# Reading a minibinder's interface with FliJ

A phenylalanine lies among tyrosines and leucines on the helical surface of the flagellar protein FliJ, our target. The starting minibinder, 92 residues long, covers this ring and its neighbours with helices 1 and 3.

Target sequence: MNKNPSKTAFTTLKKLAQKSVDDYLIKLKKASENQQNAQSQLNVLTNYYTEYQQKLNAALSEGITGSELNNFTLFIASIEQGIEQQKKLLLSLDIKQKQIIKNLNQSQKSLNTYSTLLNKQHNQYLRQQNRLQQKLTDEFAQLQLARRILNEY

Starting binder: SEEEAANRAIDAWLESAKGVVRPIFASLKETSGDVEELSRIEDGVIRFLEEQTEGIKKEPIEDVEQLLASLYITLVPIVKEVIDTFMERARQ

In silico complex, binder last:
């Protein structure tokens, strides 16, 4: 059933490599979206931290109760913990993105390898077909010349 | 065991969140005097946090860092709105 064994093997490998490239591109887009979302959330927490730090500073200048100080301190500490957790997430997402890029590059190299091999086989086939066509053209010209000689004599 | 460590981290987060929520509400009750309303809101917030953490534990945990980050994103705006609302009332 296989008309060209090299075509079957490398065509299949190329298709698998192409699918791997496409899959990693989808994963990379998702990783980028996750990083953008995590960065946006870090910015939100950082703005809350700045806001409440400013509120604390103003309250300290005006006179603050022990209860109010405790409120600001506990809440600011909670925001700081959220910021640290968000930074951990961003580091984790960066590591995942770098691994996806590494895997994508490996799949792309495989795709390039199989594409080059298929191109070489195709060019070899074309050269063989051109030799055959040249032979047929030369034989036809020789036959036309022989016909012409026979008709003139 | 990885799931057990994640559940421990979630439980630890919940206890830490209660350790922030309860003293804040106690202080707001002293400041604003809206003890009954603040008590109902406090109970609601704590119940909500408990339900969120239990819901998370019932599903496969793929990324603990993402889950903990999302829990802080949930907690902080809720507490912020309560503080802003009741401190504004106390000033009036």
């Amino acid at each position: 059933m296989n008309k060209n064994p090299s075509k079957t093997a490398f065509t299949t490998l190329k298709k698998l490599a192409q699918k791997s490239v496409d899959d990693y591109l989808i994963k990379l887009k998702k990783a980028s979206e996750n990083q953008q979302n995590a960065q946006s959330q870090l910015n939100v927490l950082t703005n809350y931290y700045t806001e409440y730090q400013q509120k604390l500073n103003a309250a300290l200048s005006e006179g603050i109760t022990g209860s109010e100080l405790n409120n600001f301190t506990l809440f600011i500490a909670s925001i700081e913990q959220g910021i640290e957790q968000q930074k951990k997430l961003l580091l984790s997402l960066d590591i995942k993105q770098k691994q996806i890029i590494k895997n994508l590059n490996q799949s792309q190299k495989s795709l390039n390898t199989y594409s080059t091999l298929l191109n070489k086989q195709h060019n070899q086939y074309l050269r063989q077909q051109n030799r055959l066509q040249q032979k047929l053209t030369d034989e036809f010209a020789q036959l036309q010349l022989a016909r012409r000689i026979l008709n003139e004599y | 065991s990885e799931e057990e460590a994640a559940n421990r981290a979630i439980d630890a987060w919940l206890e830490s969140a209660k350790g922030v929520v309860r003293p804040i509400f106690a202080s707001l009750k002293e400041t604003s005097g809206d003890v009954e309303e603040l008590s109902r809101i406090e109970d609601g917030v704590i119940r909500f946090l408990e339900e969120q953490t239990e819901g998370i534990k019932k599903e496969p945990i793929e990324d603990v860092e993402q889950l903990l980050a999302s829990l802080y994103i949930t907690l902080v705006p809720i507490v912020k709105e309560v503080i802003d609302t009741f401190m504004e009332r106390a000033r009036q």

Nothing here is measured in an experiment; structures and binding outcomes alike are computed predictions. Each variant is built from, and compared with, the best design so far, called the parent.

## E30Q and V76R

What happens with E30Q in helix 1 and V76R in helix 3? The variant comes out far behind in the prediction, with no reliable placement on FliJ. In the parent, E30 hydrogen-bonds to target S67, while V76 nestles against target L45, Y48, F75 and I79. Forcing a long, charged arginine into that hydrophobic patch is the likelier problem, though the mutations are not separated.

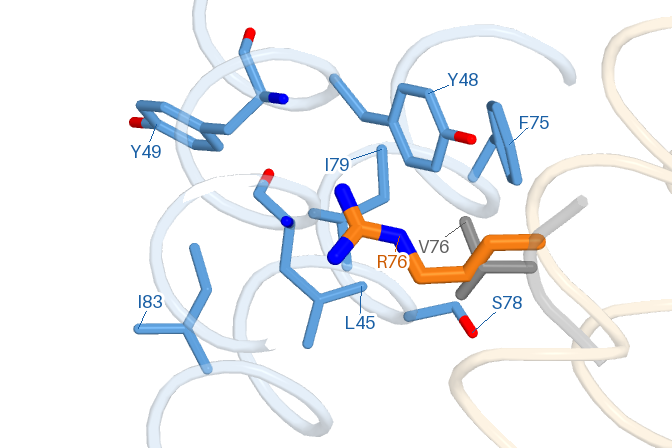
V76R is overlaid on the parent's pose, with the old side chain gray, the new one orange, and target residues including L45, Y48, F75 and I79 blue. Here and below, any dashes link polar atoms that lie close in one sampled model; the description keeps to bonds found in a majority of the models.

## L68V and L75T

How do L68V and L75T, both in helix 3, fare? The pair is predicted to bind worse. Valine keeps the leucine's contact with target Q85, and threonine gives up a marginal one with target S78. Binder I24 and V76 also lose some packing, so the leucines may help position their neighbours.

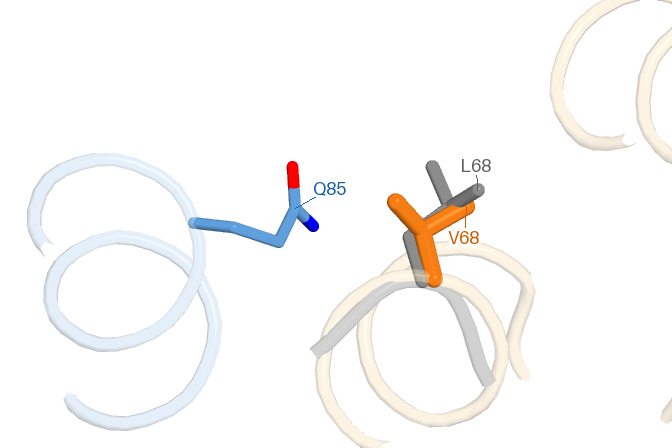
L68V is shown beside target Q85.

## S16H

Does S16H in helix 1 make a difference? The prediction is essentially unchanged. Serine only grazes target Q81, whereas histidine hydrogen-bonds to target S78 and Q81. Binder I24 meanwhile loses contact with target L74, which may offset the gain.

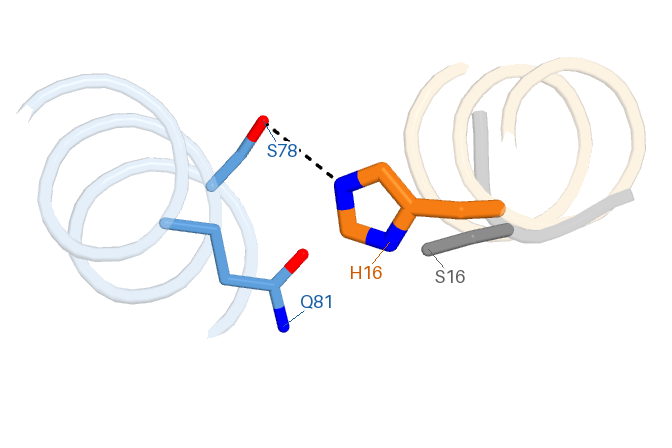
S16H is shown with target S78 and Q81.

## S27V and D84N

What follows from combining S27V and D84N? Predicted binding is far worse, and no dependable complex emerges. The parent's S27 hydrogen-bonds to target N71 and the backbone of target S67, which valine's side chain cannot do. Its D84, in helix 3, hydrogen-bonds to target Y52 and forms a salt bridge with target K55. Either mutation could be responsible.

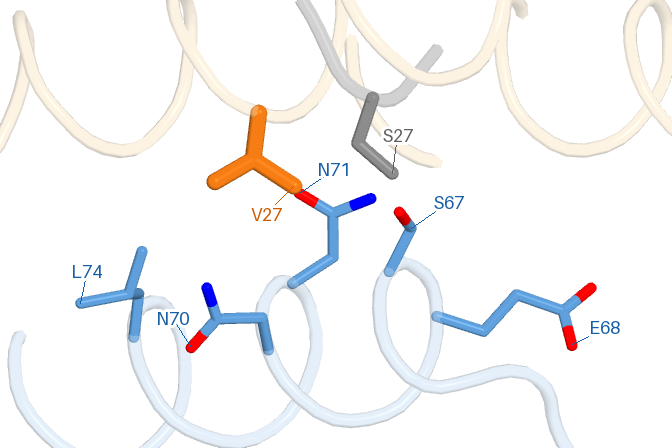
S27V appears near target S67, N70, N71 and L74.

## E30H and A69L

Where do E30H and A69L leave the design? It falls far behind in the prediction and has no convincing bound arrangement. Binder A69, in helix 3, lies just within reach of target Q85, Q86 and L89. Leucine might crowd them, or histidine might disturb the bond to target S67, but the contacts cannot settle this.

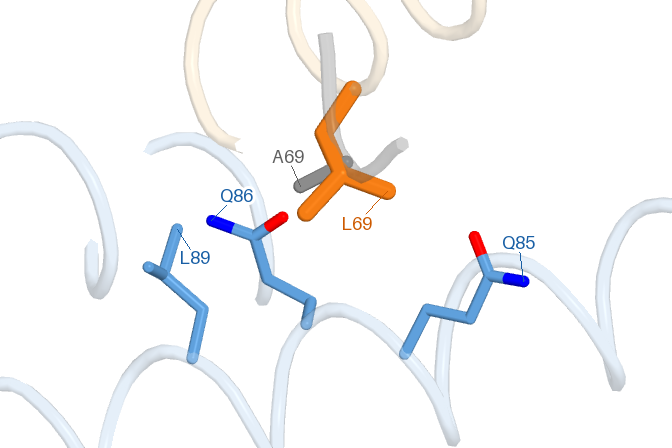
A69L is drawn with target Q85, Q86 and L89.

## D84N

What does D84N do alone? It is predicted to bind far worse, again without a trustworthy pose. Asparagine keeps aspartate's size but drops its charge. This suggests that, in this parent, attraction to target K55 outweighs repulsion from nearby target E51.

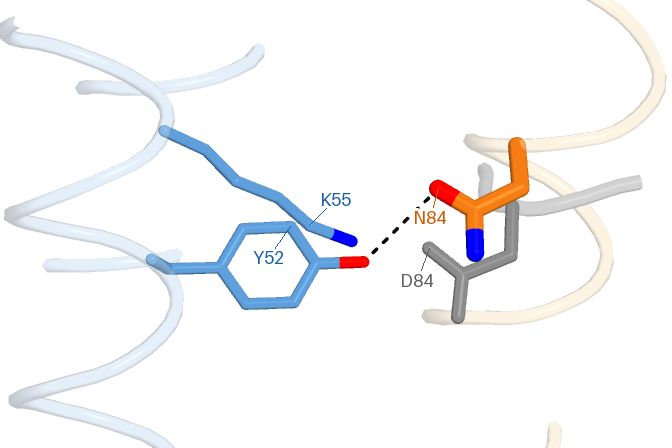
D84N is shown beside target Y52 and K55.

## E30A and Y72F

How does the binder respond to E30A with Y72F? This variant comes out behind in the prediction. Alanine loses the hydrogen bond to target S67. In helix 3, Y72 hydrogen-bonds to target Q81 and rests on target Q81, G82 and Q85; phenylalanine instead meets target S78 and G82. The hydroxyl may help seat the ring, although its effect is not isolated.

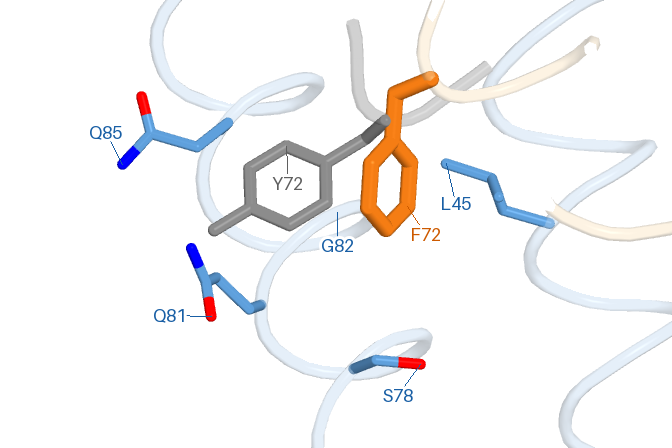
Y72F appears among target S78, Q81, G82 and Q85.

## E30L and K80E

What is the effect of E30L plus K80E? Modelled binding becomes far worse. Leucine makes no lasting contact with FliJ. In helix 3, K80 lies across target Y48, Y52 and F75 and pairs with target E51. Glutamate retains that packing and reaches target K55, but brings a negative charge close to target E51, a plausible contributor to the loss.

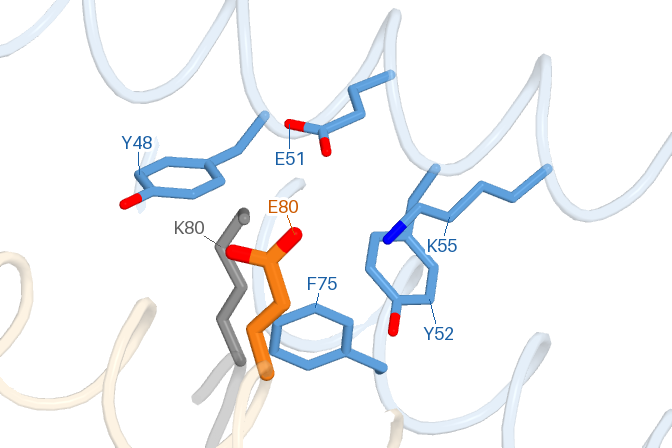
K80E is drawn with target Y48, E51, Y52, K55 and F75.

## D84I

How does D84I compare with the parent? It lands far behind in the prediction, with its position on FliJ uncertain. Isoleucine's side chain can neither hydrogen-bond to target Y52 nor pair with target K55, so it probably suits this polar spot poorly.

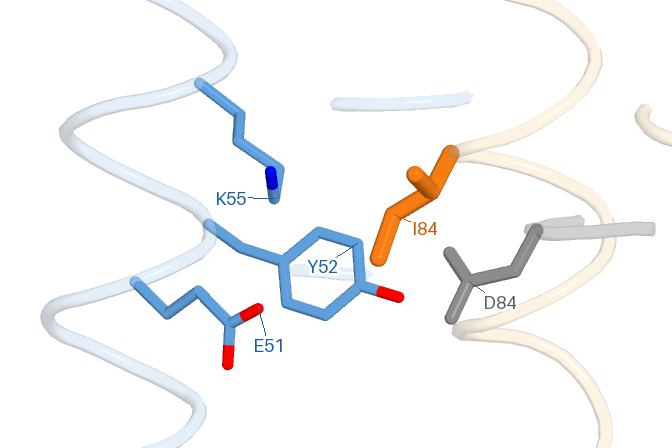
D84I is shown near target E51, Y52 and K55.

## P77M

What does P77M do within helix 3? It comes out ahead in the prediction and becomes the parent. Proline scarcely reaches target Y48, while methionine packs against the ring. Proline also lacks the backbone NH that helices use for hydrogen bonding, so either added packing or a more regular helix could explain the gain.

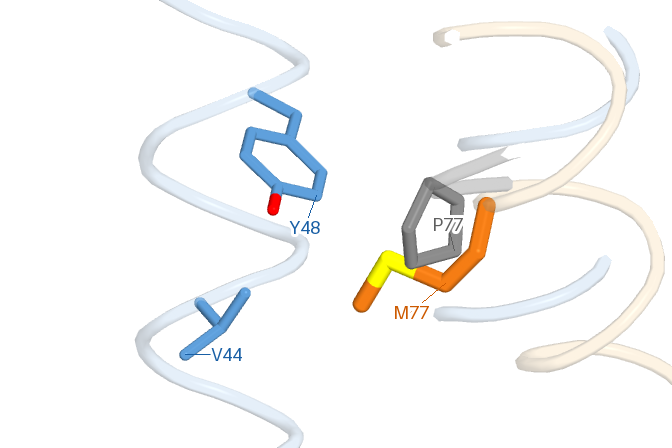
P77M appears beside target V44 and Y48.

## T31Y and Y72Q

How do T31Y and Y72Q perform together? They are predicted to bind worse. In helix 1, T31 only brushes target S67, whereas tyrosine packs against and hydrogen-bonds to target E68. Binder Q72 hydrogen-bonds to target Q81 and the S78 backbone, but loses the old ring's contact with target G82. The new bonds may not repay that loss and others elsewhere.

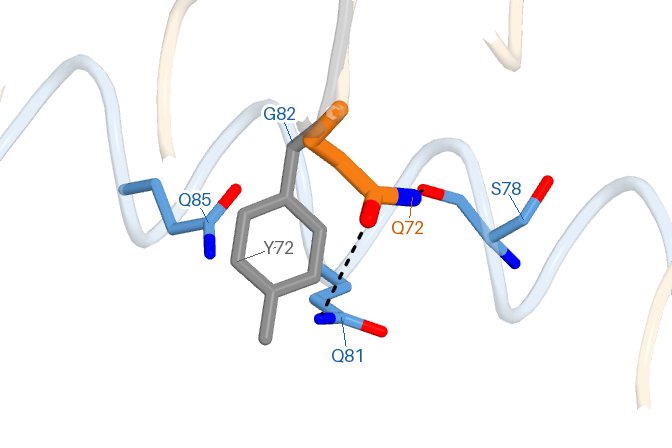
Y72Q is shown with target S78, Q81, G82 and Q85.

## E3R and I73V

What comes of E3R with I73V? The variant is predicted to bind better, and both mutations join P77M in the parent. Binder position 3, in helix 1, has no lasting target contact either way. In helix 3, I73 touches only target Q41 in the outgoing parent, while valine meets target Q41, L45 and Q86. A closer fit is plausible, though an indirect contribution from arginine remains possible.

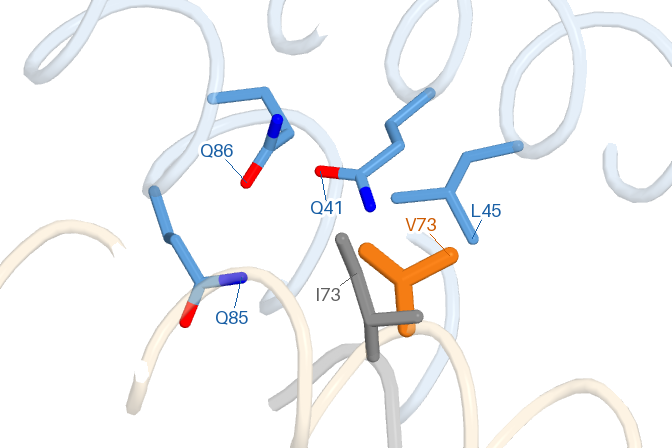
I73V is drawn among target Q41, L45, Q85 and Q86.

## V73R

What if the same position changes again, through V73R? The design slips behind in the prediction. Arginine keeps contact with target Q41 and L45 but loses target Q86, and binder A69 loses its backbone hydrogen bond to target Q85. The space seems better suited to a compact, nonpolar side chain.

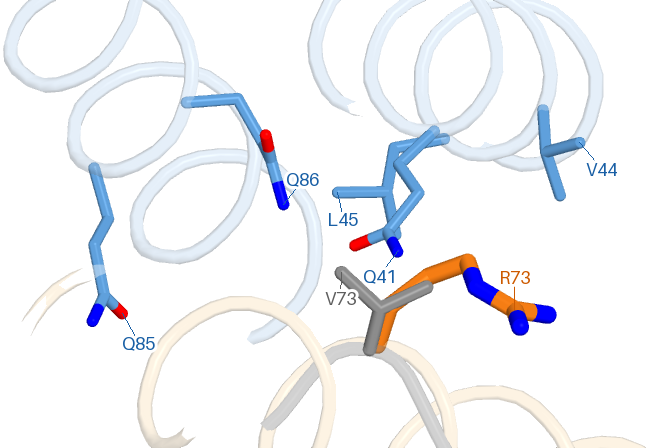
V73R appears with target Q41, L45, Q85 and Q86.

## Y72Q and M87H

How does Y72Q fare alongside M87H? Predicted binding is worse. Glutamine adds hydrogen bonds to target S78 and Q81 but again gives up target G82. Late in helix 3, histidine loses methionine's packing against target E68. Glycine leaves room for a flat ring, which may favor tyrosine at binder position 72, though both Y72Q variants carry another mutation.

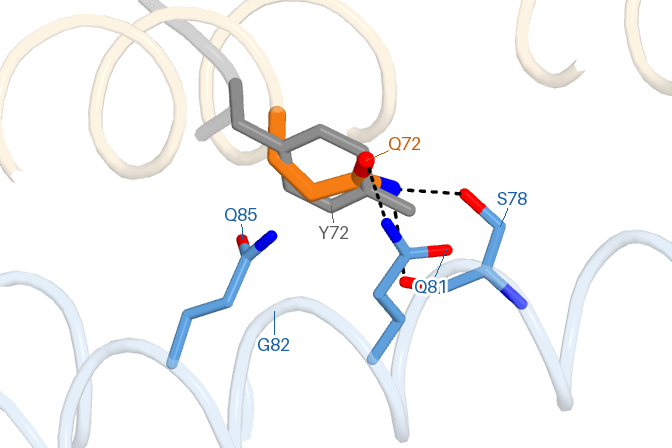
Y72Q is drawn beside target S78, Q81, G82 and Q85.

## M77A

What does trimming the side chain with M77A do? The variant comes out about level in the prediction, and the parent keeps methionine. Alanine still packs against target Y48. The earlier gain therefore probably owes more to replacing proline than to methionine's length.

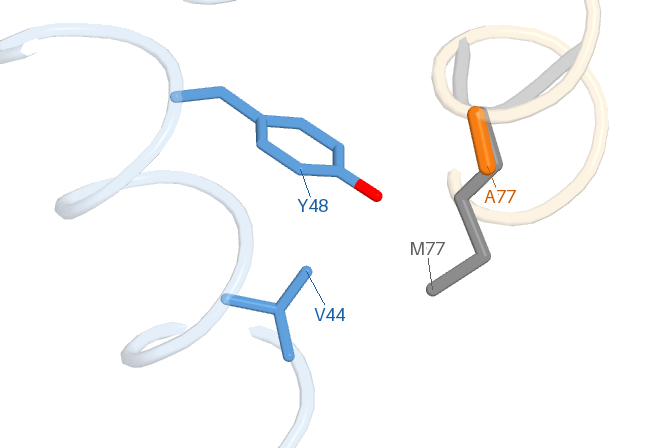
M77A is shown next to target V44 and Y48.

## E30A

Does E30A matter on its own? Predicted binding stays about the same, and glutamate is retained. In this parent E30 already makes only glancing contact with target S67, as does alanine, so there appears to be little to lose.

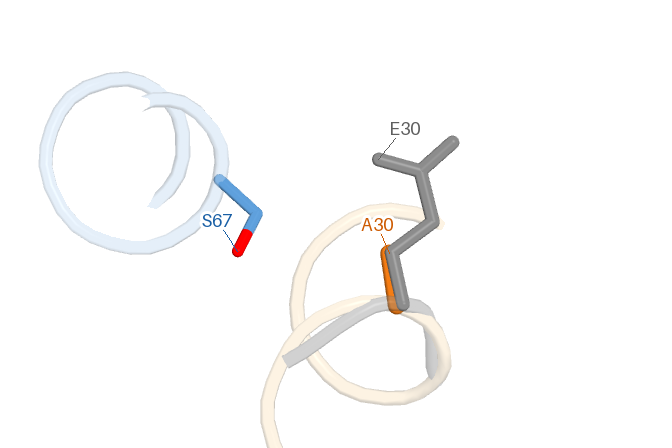
E30A appears beside target S67.

## A69Y and D84Q

What results from A69Y with D84Q? The variant roughly ties with the parent in the prediction and is not carried forward. Tyrosine loses alanine's backbone hydrogen bond to target Q85 but extends its packing to target L89. Glutamine gives up the bonds to target Y52 and K55, and also the repulsion from target E51. The added packing may compensate, or glutamine may be tolerated better than asparagine and isoleucine; either way, the salt bridge is not always required.

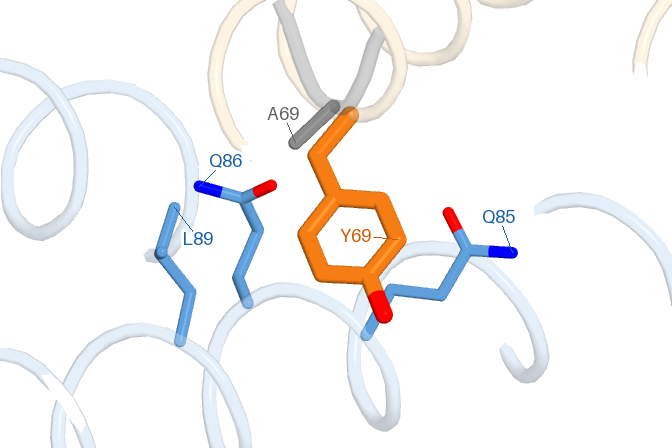
A69Y is shown with target Q85, Q86 and L89.

## The resulting design and what FliJ asks of a binder

The best design overall carries E3R, I73V and P77M, and is predicted to bind far better than the start.

Final binder: SEREAANRAIDAWLESAKGVVRPIFASLKETSGDVEELSRIEDGVIRFLEEQTEGIKKEPIEDVEQLLASLYVTLVMIVKEVIDTFMERARQ

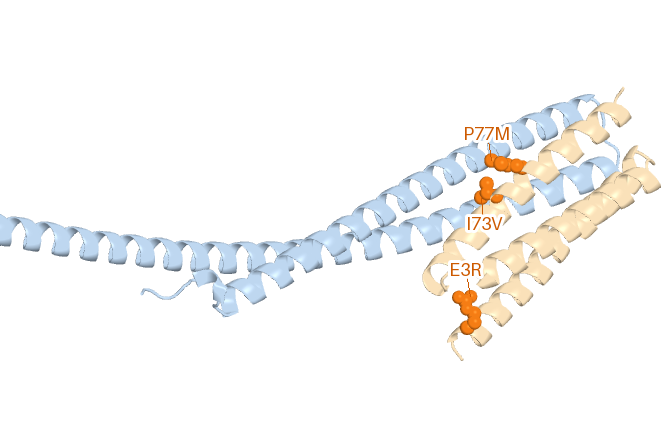
The final complex shows FliJ in pale blue and the binder in pale orange, with the E3R, I73V and P77M side chains as orange spheres.

The predictions favor a nonpolar centre, with binder I24, V76, V79 and I83 gathered around target F75. Beside it, they favor compact valine at binder position 73, a helix-friendly residue such as methionine or alanine at 77, and probably tyrosine at 72, over target G82.

Around that centre, they favor matched polar partners: binder K80 with target E51, binder D84 with target Y52 and K55, and binder S27 with target S67 and N71. Of these, only position 84 is changed alone. Binder position 16 tolerates histidine, and position 30 tolerates alanine in the final design.

The predictions argue against arginine at binder position 73, proline at 77, and asparagine or isoleucine at 84. On the weaker evidence of paired mutations, they also disfavor arginine at 76 and a negative charge at 80. Extra hydrogen bonds alone do not ensure better predicted binding.